Notebook: nanobody mutants against the DC-UbP/UBTD2 N-terminal domain-containing protein

Target, DC-UbP/UBTD2 N-terminal domain-containing protein (CS clade): MGCASSTPVEEGTTGSNPFDALPAKEKPTKQYARPKWKSQEPMTLSQLQKKREEFWDTQPHYGGDRNIWDALKAACEADQETAKLLIESAGIIVAAHDMTVCYDERGAKYELPKYVLSEPVNLAKDQ
Starting nanobody: QVKLEESGGGLVQAGGSLRLSCAASGSVSSIYNMGWFRQAPGKEREFVADITLGSGTIYYADSVKGRFTIYRDNYKNTVYLQMNSLKPEDTAVYYCNANLKYRNEAYWGQGTQVTVSS

None of these nanobodies was made or assayed; every structure and every effect on binding below is a computed prediction.

1. The first mutation was T52S, in CDR2, one of the nanobody's three binding loops (residues are numbered sequentially along each chain). In the starting design, Thr52 hydrogen-bonded to the target's Lys109. The T52S mutant's predicted binding to the target underperformed that of the starting design, which stayed the incumbent. Ser52 kept no steady contact with the target, and the whole pose shifted. Serine still carries a hydroxyl, so the lost bond probably reflected the shift and the smaller side chain rather than any inability to hydrogen-bond.

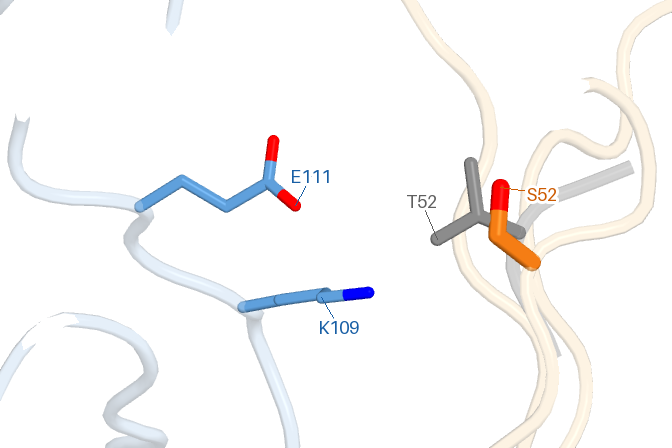
Close-up of T52S, with the old side chain in gray, the new one in orange, and the target's Lys109 and Glu111 in blue. Each close-up shows one of several predicted models, with close polar atoms joined by dashes; only those that persist from model to model count as bonds in the text.

2. T52R was tried at the same CDR2 position, again replacing the threonine that hydrogen-bonded to the target's Lys109. Grafting T52R onto the incumbent was predicted to loosen its grip on the target by a wide margin, and the mutant was dropped. The model found no reliable placement for Arg52, so there were no new contacts to read. A likely reason is that arginine is much larger than threonine and brings a positive charge close to the target's own positive Lys109.

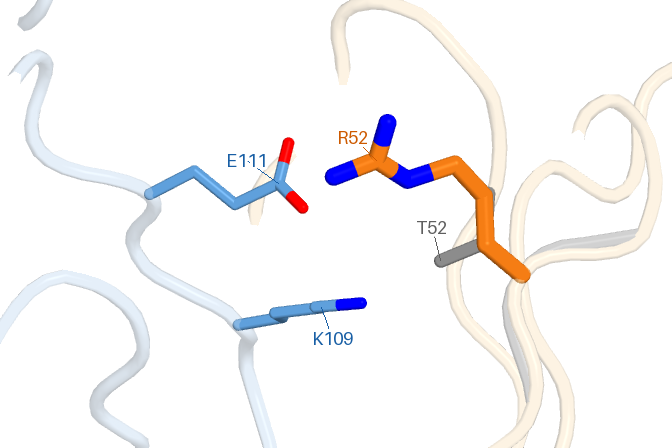
Close-up of T52R, laid onto the earlier design's pose, with the target's Lys109 and Glu111.

3. A106L moved the work to CDR3, the loop that lay along the target's 105–110 stretch. Ala106 packed against the target's Gly107. Put simply, A106L was predicted to make this binder stick to the target far less tightly, and the incumbent stood. Leu106 could not be placed with confidence. The larger leucine side chain probably had too little room so close to the target's surface.

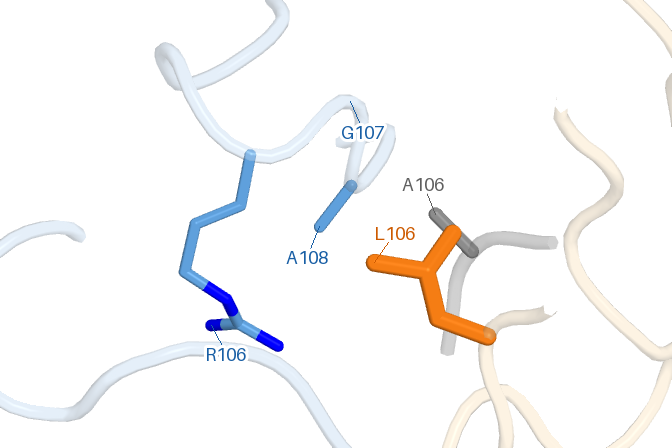
Close-up of A106L, with the target's Arg106, Gly107 and Ala108.

4. T52I returned to CDR2 and to the threonine that hydrogen-bonded to the target's Lys109. Predicted binding of this binder to the target, given T52I, dropped sharply, and the mutation was not kept. No trustworthy pose emerged for Ile52. Isoleucine is only modestly larger than threonine but has no hydroxyl, so it could not have replaced the hydrogen bond to Lys109; that loss of polarity is the likeliest reason.

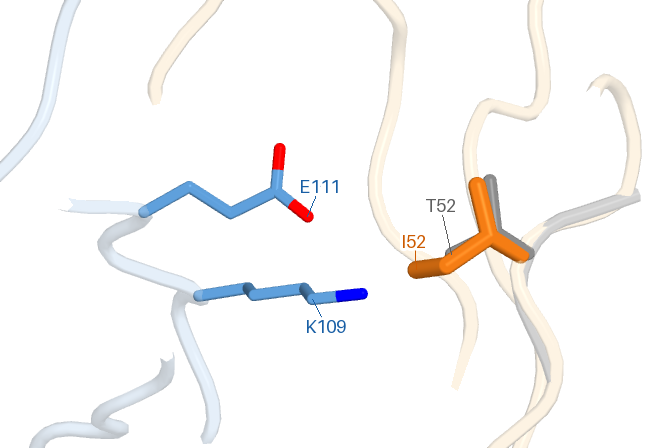
Close-up of T52I, laid onto the earlier design's pose, with the target's Lys109 and Glu111.

5. A106G trimmed the same CDR3 alanine, which packed against the target's Gly107, down to glycine. In this model, A106G rendered the binder stickier toward the target, and the mutant became the incumbent. Gly106 itself made only marginal contact with the target's Arg106, Gly107 and Ala108. The pose shifted: the binder's Trp108 gained a side-chain hydrogen bond to the backbone of the target's Glu105, while Arg45 lost its own bond to that backbone. Asn33 no longer packed on Lys109, nor Asp50 on Tyr103. The contacts alone do not clearly account for the gain, though removing bulk here may have let the loop settle better.

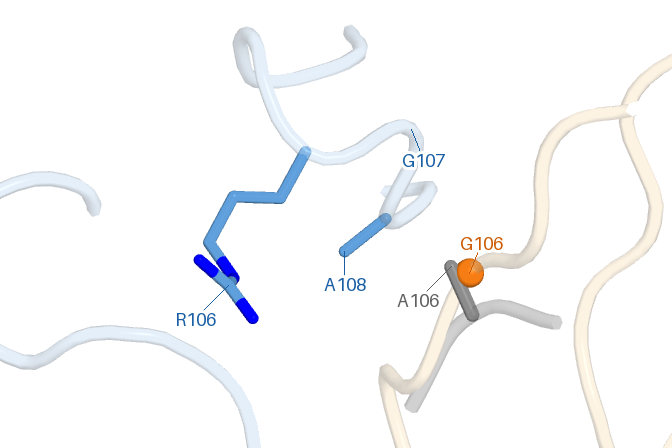
Close-up of A106G, with the target's Arg106, Gly107 and Ala108.

6. G106S put a small polar side chain on the new glycine, which lightly brushed the target's Arg106, Gly107 and Ala108. The G106S mutant's predicted binding to the target fell far short of the incumbent's, so Gly106 stayed. Ser106 had no dependable pose. Serine is small, but it is still bulkier than glycine or the original alanine, and the space here may be tight enough for that to matter.

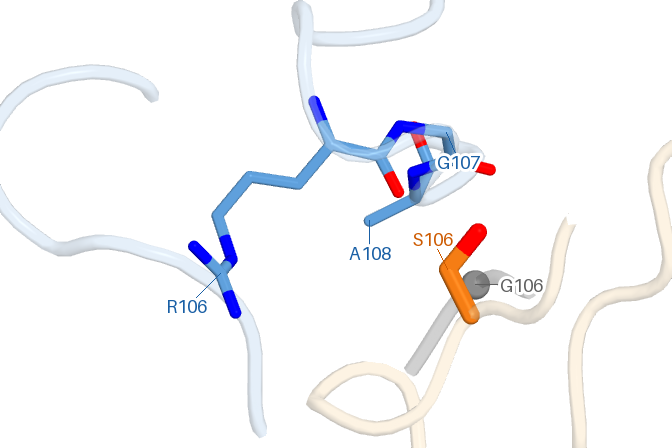
Close-up of G106S, laid onto the earlier design's pose, with the target's Arg106, Gly107 and Ala108.

7. G106R placed a long, charged side chain at the same spot, where Gly106 had only slight contact with the target's Arg106, Gly107 and Ala108. Grafting G106R onto the incumbent was predicted to loosen its grip on the target greatly, and the mutant was discarded. The position of Arg106 in the binder could not be modelled reliably. Its bulk was probably unwelcome, and its positive charge would have sat near the target's own Arg106.

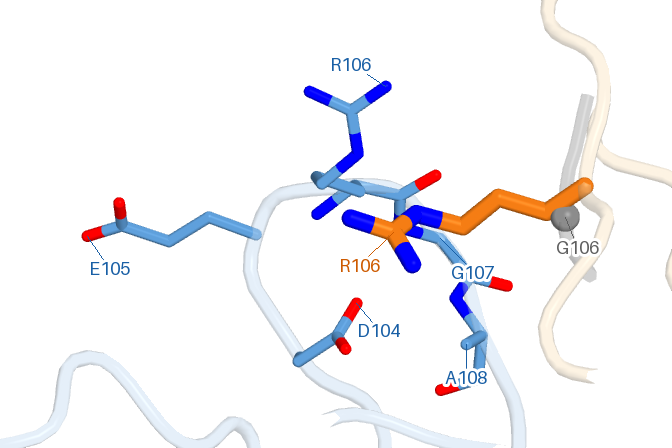
Close-up of G106R, laid onto the earlier design's pose, with the target's Asp104, Glu105, Arg106, Gly107 and Ala108.

8. Two mutations came together: N33Y in CDR1 and N104T in CDR3. Asn33 made slight contact with the target's Tyr103 and Lys109. Asn104 packed against Gly63 and Gly64, and its side chain hydrogen-bonded to the backbone of Lys109. Put simply, the pair was predicted to make this binder stick to the target much less tightly, and neither mutation was kept. Neither new residue had a credible pose. Threonine is shorter than asparagine and lacks its amide, which may have cost contacts at 104, but the trial cannot separate that from the effect of the much larger Tyr33.

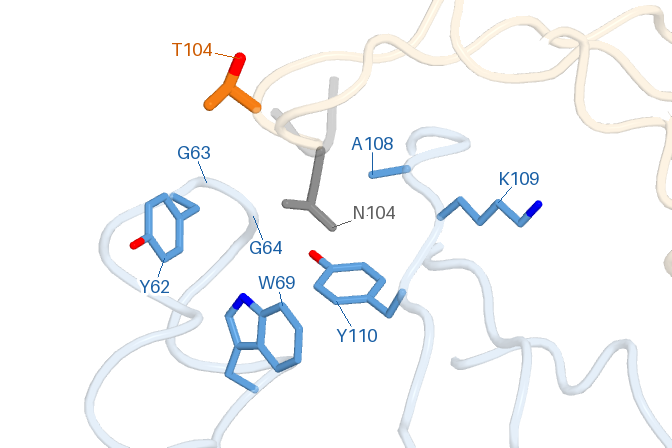
Close-up of N104T, laid onto the earlier design's pose, with the target's Tyr62, Gly63, Gly64, Trp69, Ala108, Lys109 and Tyr110.

9. Y32N changed a CDR1 tyrosine that packed on the target's Glu111 and hydrogen-bonded to it. Predicted binding of this binder to the target, given Y32N, stayed about level, and the incumbent was retained with Tyr32. Asn32 held no steady contact, the pose shifted, and Tyr59 stopped packing on Val101. Since losing the Glu111 contacts made so little difference, they were probably contributing little in that pose.

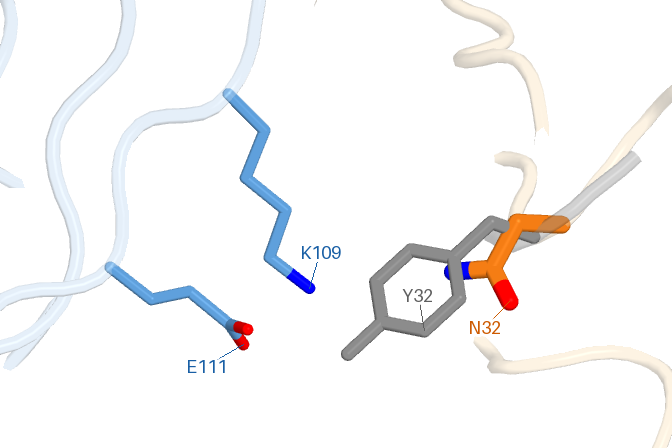
Close-up of Y32N, with the target's Lys109 and Glu111.

10. R103H and G106Q were made together in CDR3. Arg103 just reached the target's Tyr62, and Gly106 lightly met Arg106, Gly107 and Ala108. In this model, the two mutations rendered the binder far less sticky toward the target, and both were dropped. No firm pose was found for His103 or Gln106. Glutamine's added bulk at 106 is a plausible cause, in line with the other side chains tried there, but the share due to R103H is unknown.

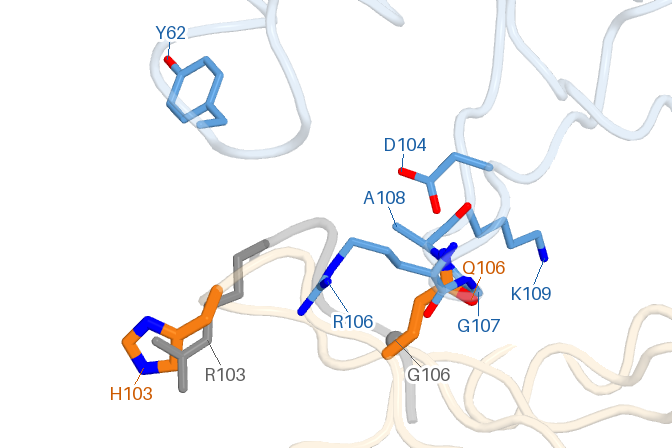
Close-up of R103H and G106Q, laid onto the earlier design's pose, with the target's Tyr62, Asp104, Arg106, Gly107, Ala108 and Lys109.

11. Y59G in CDR2 was paired with Y102D in CDR3. Tyr59 packed on the target's Ala96 and Val101; Tyr102 had marginal contact with Tyr62. The double mutant's predicted binding to the target outperformed the incumbent's, and both mutations were carried forward. Gly59 made no steady contact, and Asp102 still only skirted Tyr62. The pose shifted, Tyr32 gave up its packing on Glu111, and Asn33 now packed on Lys109 and hydrogen-bonded to it. Those Asn33 contacts may explain part of the gain, but which mutation brought it about cannot be told.

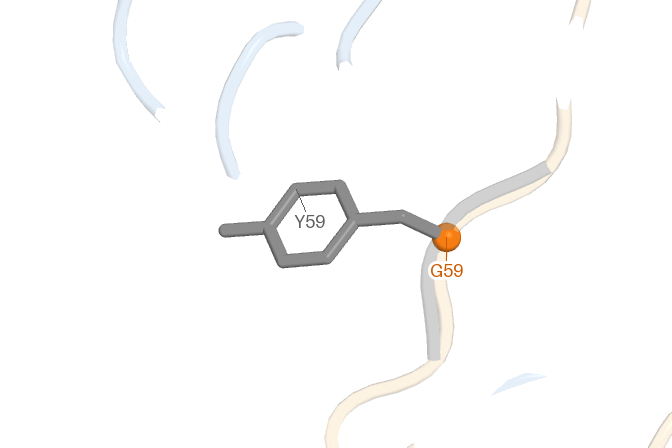
Close-up of Y59G, with the old binder laid onto the new pose and no target residue close enough to be drawn.

12. N104Y replaced the CDR3 asparagine that packed against the target's Gly63 and Gly64 and hydrogen-bonded through its side chain to the backbone of Lys109. Grafting N104Y onto the incumbent was predicted to improve its grip on the target, and the mutant took over as incumbent. Tyr104 packed on Tyr62, Gly63, Gly64, Trp69, Lys109 and Tyr110, though the bond to the Lys109 backbone was gone. The broad aromatic ring probably suited this surface, itself rich in aromatic residues, and covered more of it than asparagine could.

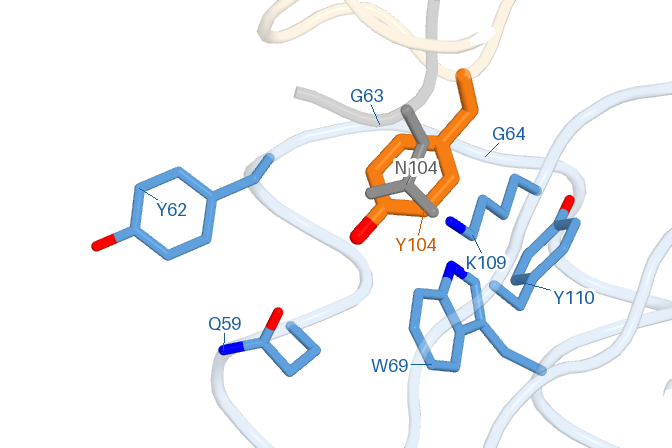
Close-up of N104Y, with the target's Gln59, Tyr62, Gly63, Gly64, Trp69, Lys109 and Tyr110.

13. N99L and Y104E were combined in CDR3. Asn99 packed on the target's Ala108 and Lys109, and its side chain hydrogen-bonded to the backbone of Gly107 and Lys109. Tyr104 had the broad packing just described. Put simply, the pair was predicted to make this binder stick to the target far less tightly, so both original residues stayed. Neither Leu99 nor Glu104 could be placed confidently. Leucine cannot form side-chain hydrogen bonds and glutamate has no aromatic ring, so either change could have hurt; the trial does not divide the blame.

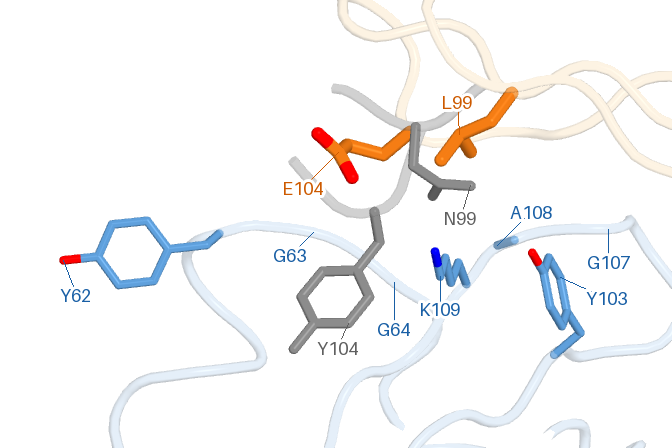
Close-up of N99L and Y104E, with the target's Tyr62, Gly63, Gly64, Tyr103, Gly107, Ala108 and Lys109.

14. Y32F in CDR1 was joined to T52K in CDR2. In the incumbent's pose, Tyr32 and Thr52 each made only slight contact with the target's Lys109. Predicted binding of this binder to the target, given Y32F and T52K, dropped, and the incumbent was unchanged. Phe32 found no steady contact, while Lys52 formed a salt bridge with Glu111. That new bridge evidently did not compensate. Placing another positive charge near Lys109 may have offset it, but the two mutations were not tested apart.

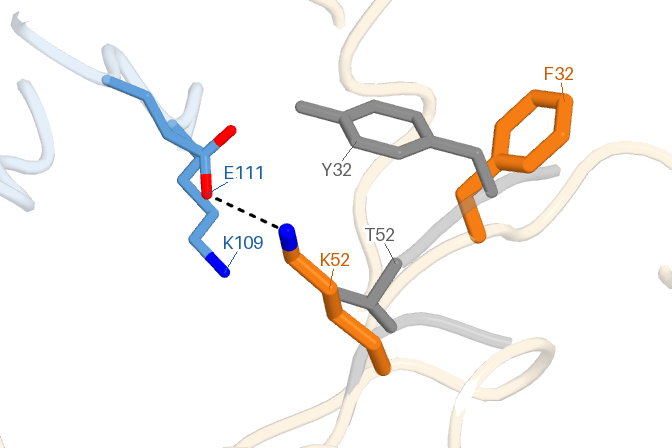
Close-up of Y32F and T52K, with the target's Lys109 and Glu111.

15. N99E tested CDR3 position 99 alone. Asn99 packed on the target's Ala108 and Lys109 and hydrogen-bonded through its side chain to the backbone of Gly107 and Lys109. In this model, N99E rendered the binder far less sticky toward the target, and Asn99 was kept. Glu99 still packed on Ala108 and Lys109 and kept the bond to the Lys109 backbone, but lost the one to Gly107; Tyr104 also stopped packing on Tyr62. Glutamate is longer and negatively charged, and probably fitted less neatly than the neutral amide, although these modest losses do not fully explain so large a fall.

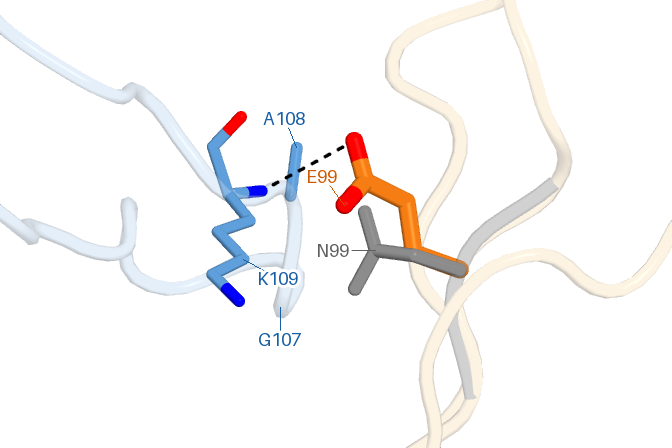
Close-up of N99E, with the old binder laid onto the new pose and the target's Gly107, Ala108 and Lys109.

16. D50L and T52K were made together in CDR2. Asp50 hydrogen-bonded to the target's Tyr103 and formed a salt bridge with Lys109; Thr52 had slight contact with Lys109. The double mutant's predicted binding to the target fell well below the incumbent's, and neither mutation was kept. Both new residues lacked a reliable pose. Leucine, uncharged and nonpolar, could replace neither of Asp50's bonds, which is a likely cause, though T52K may have added to the loss.

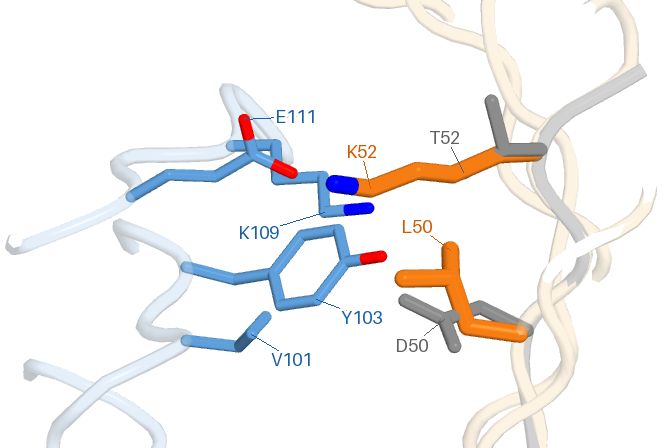
Close-up of D50L and T52K, laid onto the earlier design's pose, with the target's Val101, Tyr103, Lys109 and Glu111.

17. D50Y changed Asp50 alone, removing the side chain that hydrogen-bonded to the target's Tyr103 and bridged to Lys109. Grafting D50Y onto the incumbent was predicted to loosen its grip on the target severely, and Asp50 stayed. Tyr50 had no settled pose. Tyrosine can hydrogen-bond but carries no negative charge to pair with Lys109, and it is far bulkier than aspartate; either difference could underlie the loss.

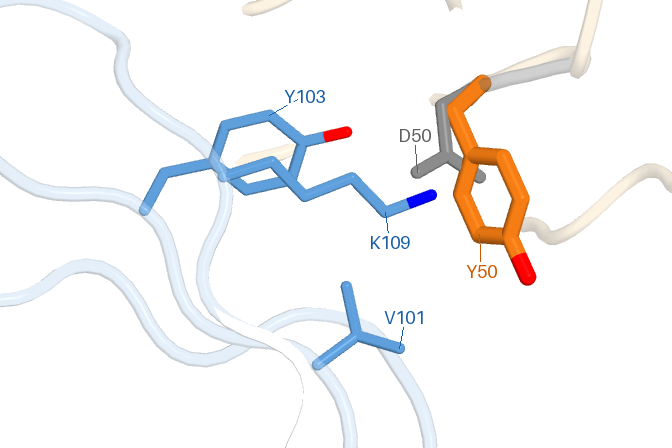
Close-up of D50Y, laid onto the earlier design's pose, with the target's Val101, Tyr103 and Lys109.

The best design overall was the mutant from trial 12, which carried Y59G, Y102D, N104Y and A106G. Its predicted binding was far better than the starting design's.

Final nanobody: QVKLEESGGGLVQAGGSLRLSCAASGSVSSIYNMGWFRQAPGKEREFVADITLGSGTIGYADSVKGRFTIYRDNYKNTVYLQMNSLKPEDTAVYYCNANLKDRYEGYWGQGTQVTVSS

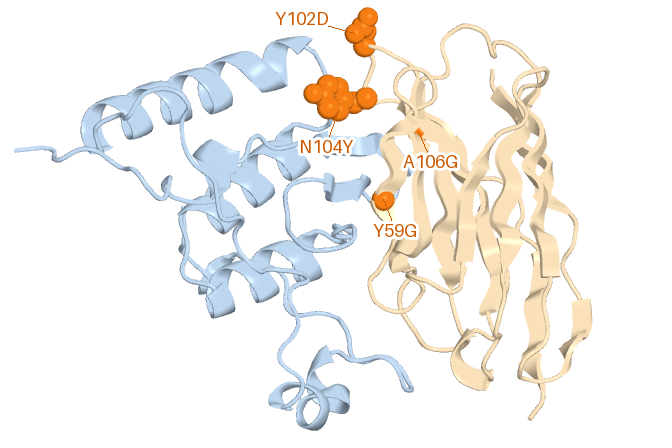
The whole final complex, with the target in pale blue, the binder in pale orange, and the side chains that differ from the start as orange spheres.

What this target wants from a binder, as far as the predictions go, is a close polar fit along its 103–110 stretch and an aromatic residue beside it. At binder position 50 they favor a short, negative side chain facing Lys109 and Tyr103; tyrosine alone, and leucine alongside T52K, both fared far worse. At 99 they favor asparagine, whose side chain bonds to the target's backbone at Gly107 and Lys109. Glutamate was much poorer there, and leucine failed only as part of a pair.

At 104 a large aromatic suits the surface formed by Tyr62, Gly63, Gly64, Trp69, Lys109 and Tyr110. Threonine and glutamate there belonged to losing pairs, so the case against them is weaker. At 106 the predictions favor no side chain at all: glycine beat alanine, while leucine, serine and arginine each cost a great deal, as did glutamine in a pair.

Threonine remained the best choice at 52. Serine, isoleucine and arginine all lost, and lysine did not help in either pair that included it. Position 32 looked more forgiving, since asparagine roughly matched tyrosine in an earlier pose. Tyr59 and Tyr102 could be given up together, but their separate effects are unknown. Asn33, Asn97 and the framework residues Phe37, Arg45, Phe47 and Trp108 also touch the target in the final model; of these only Asn33 was varied, and only in a pair, so keeping them is the cautious course. Above all, the predictions advise against bulk at 106, against losing the negative charge at 50, and against adding positive charge near Lys109.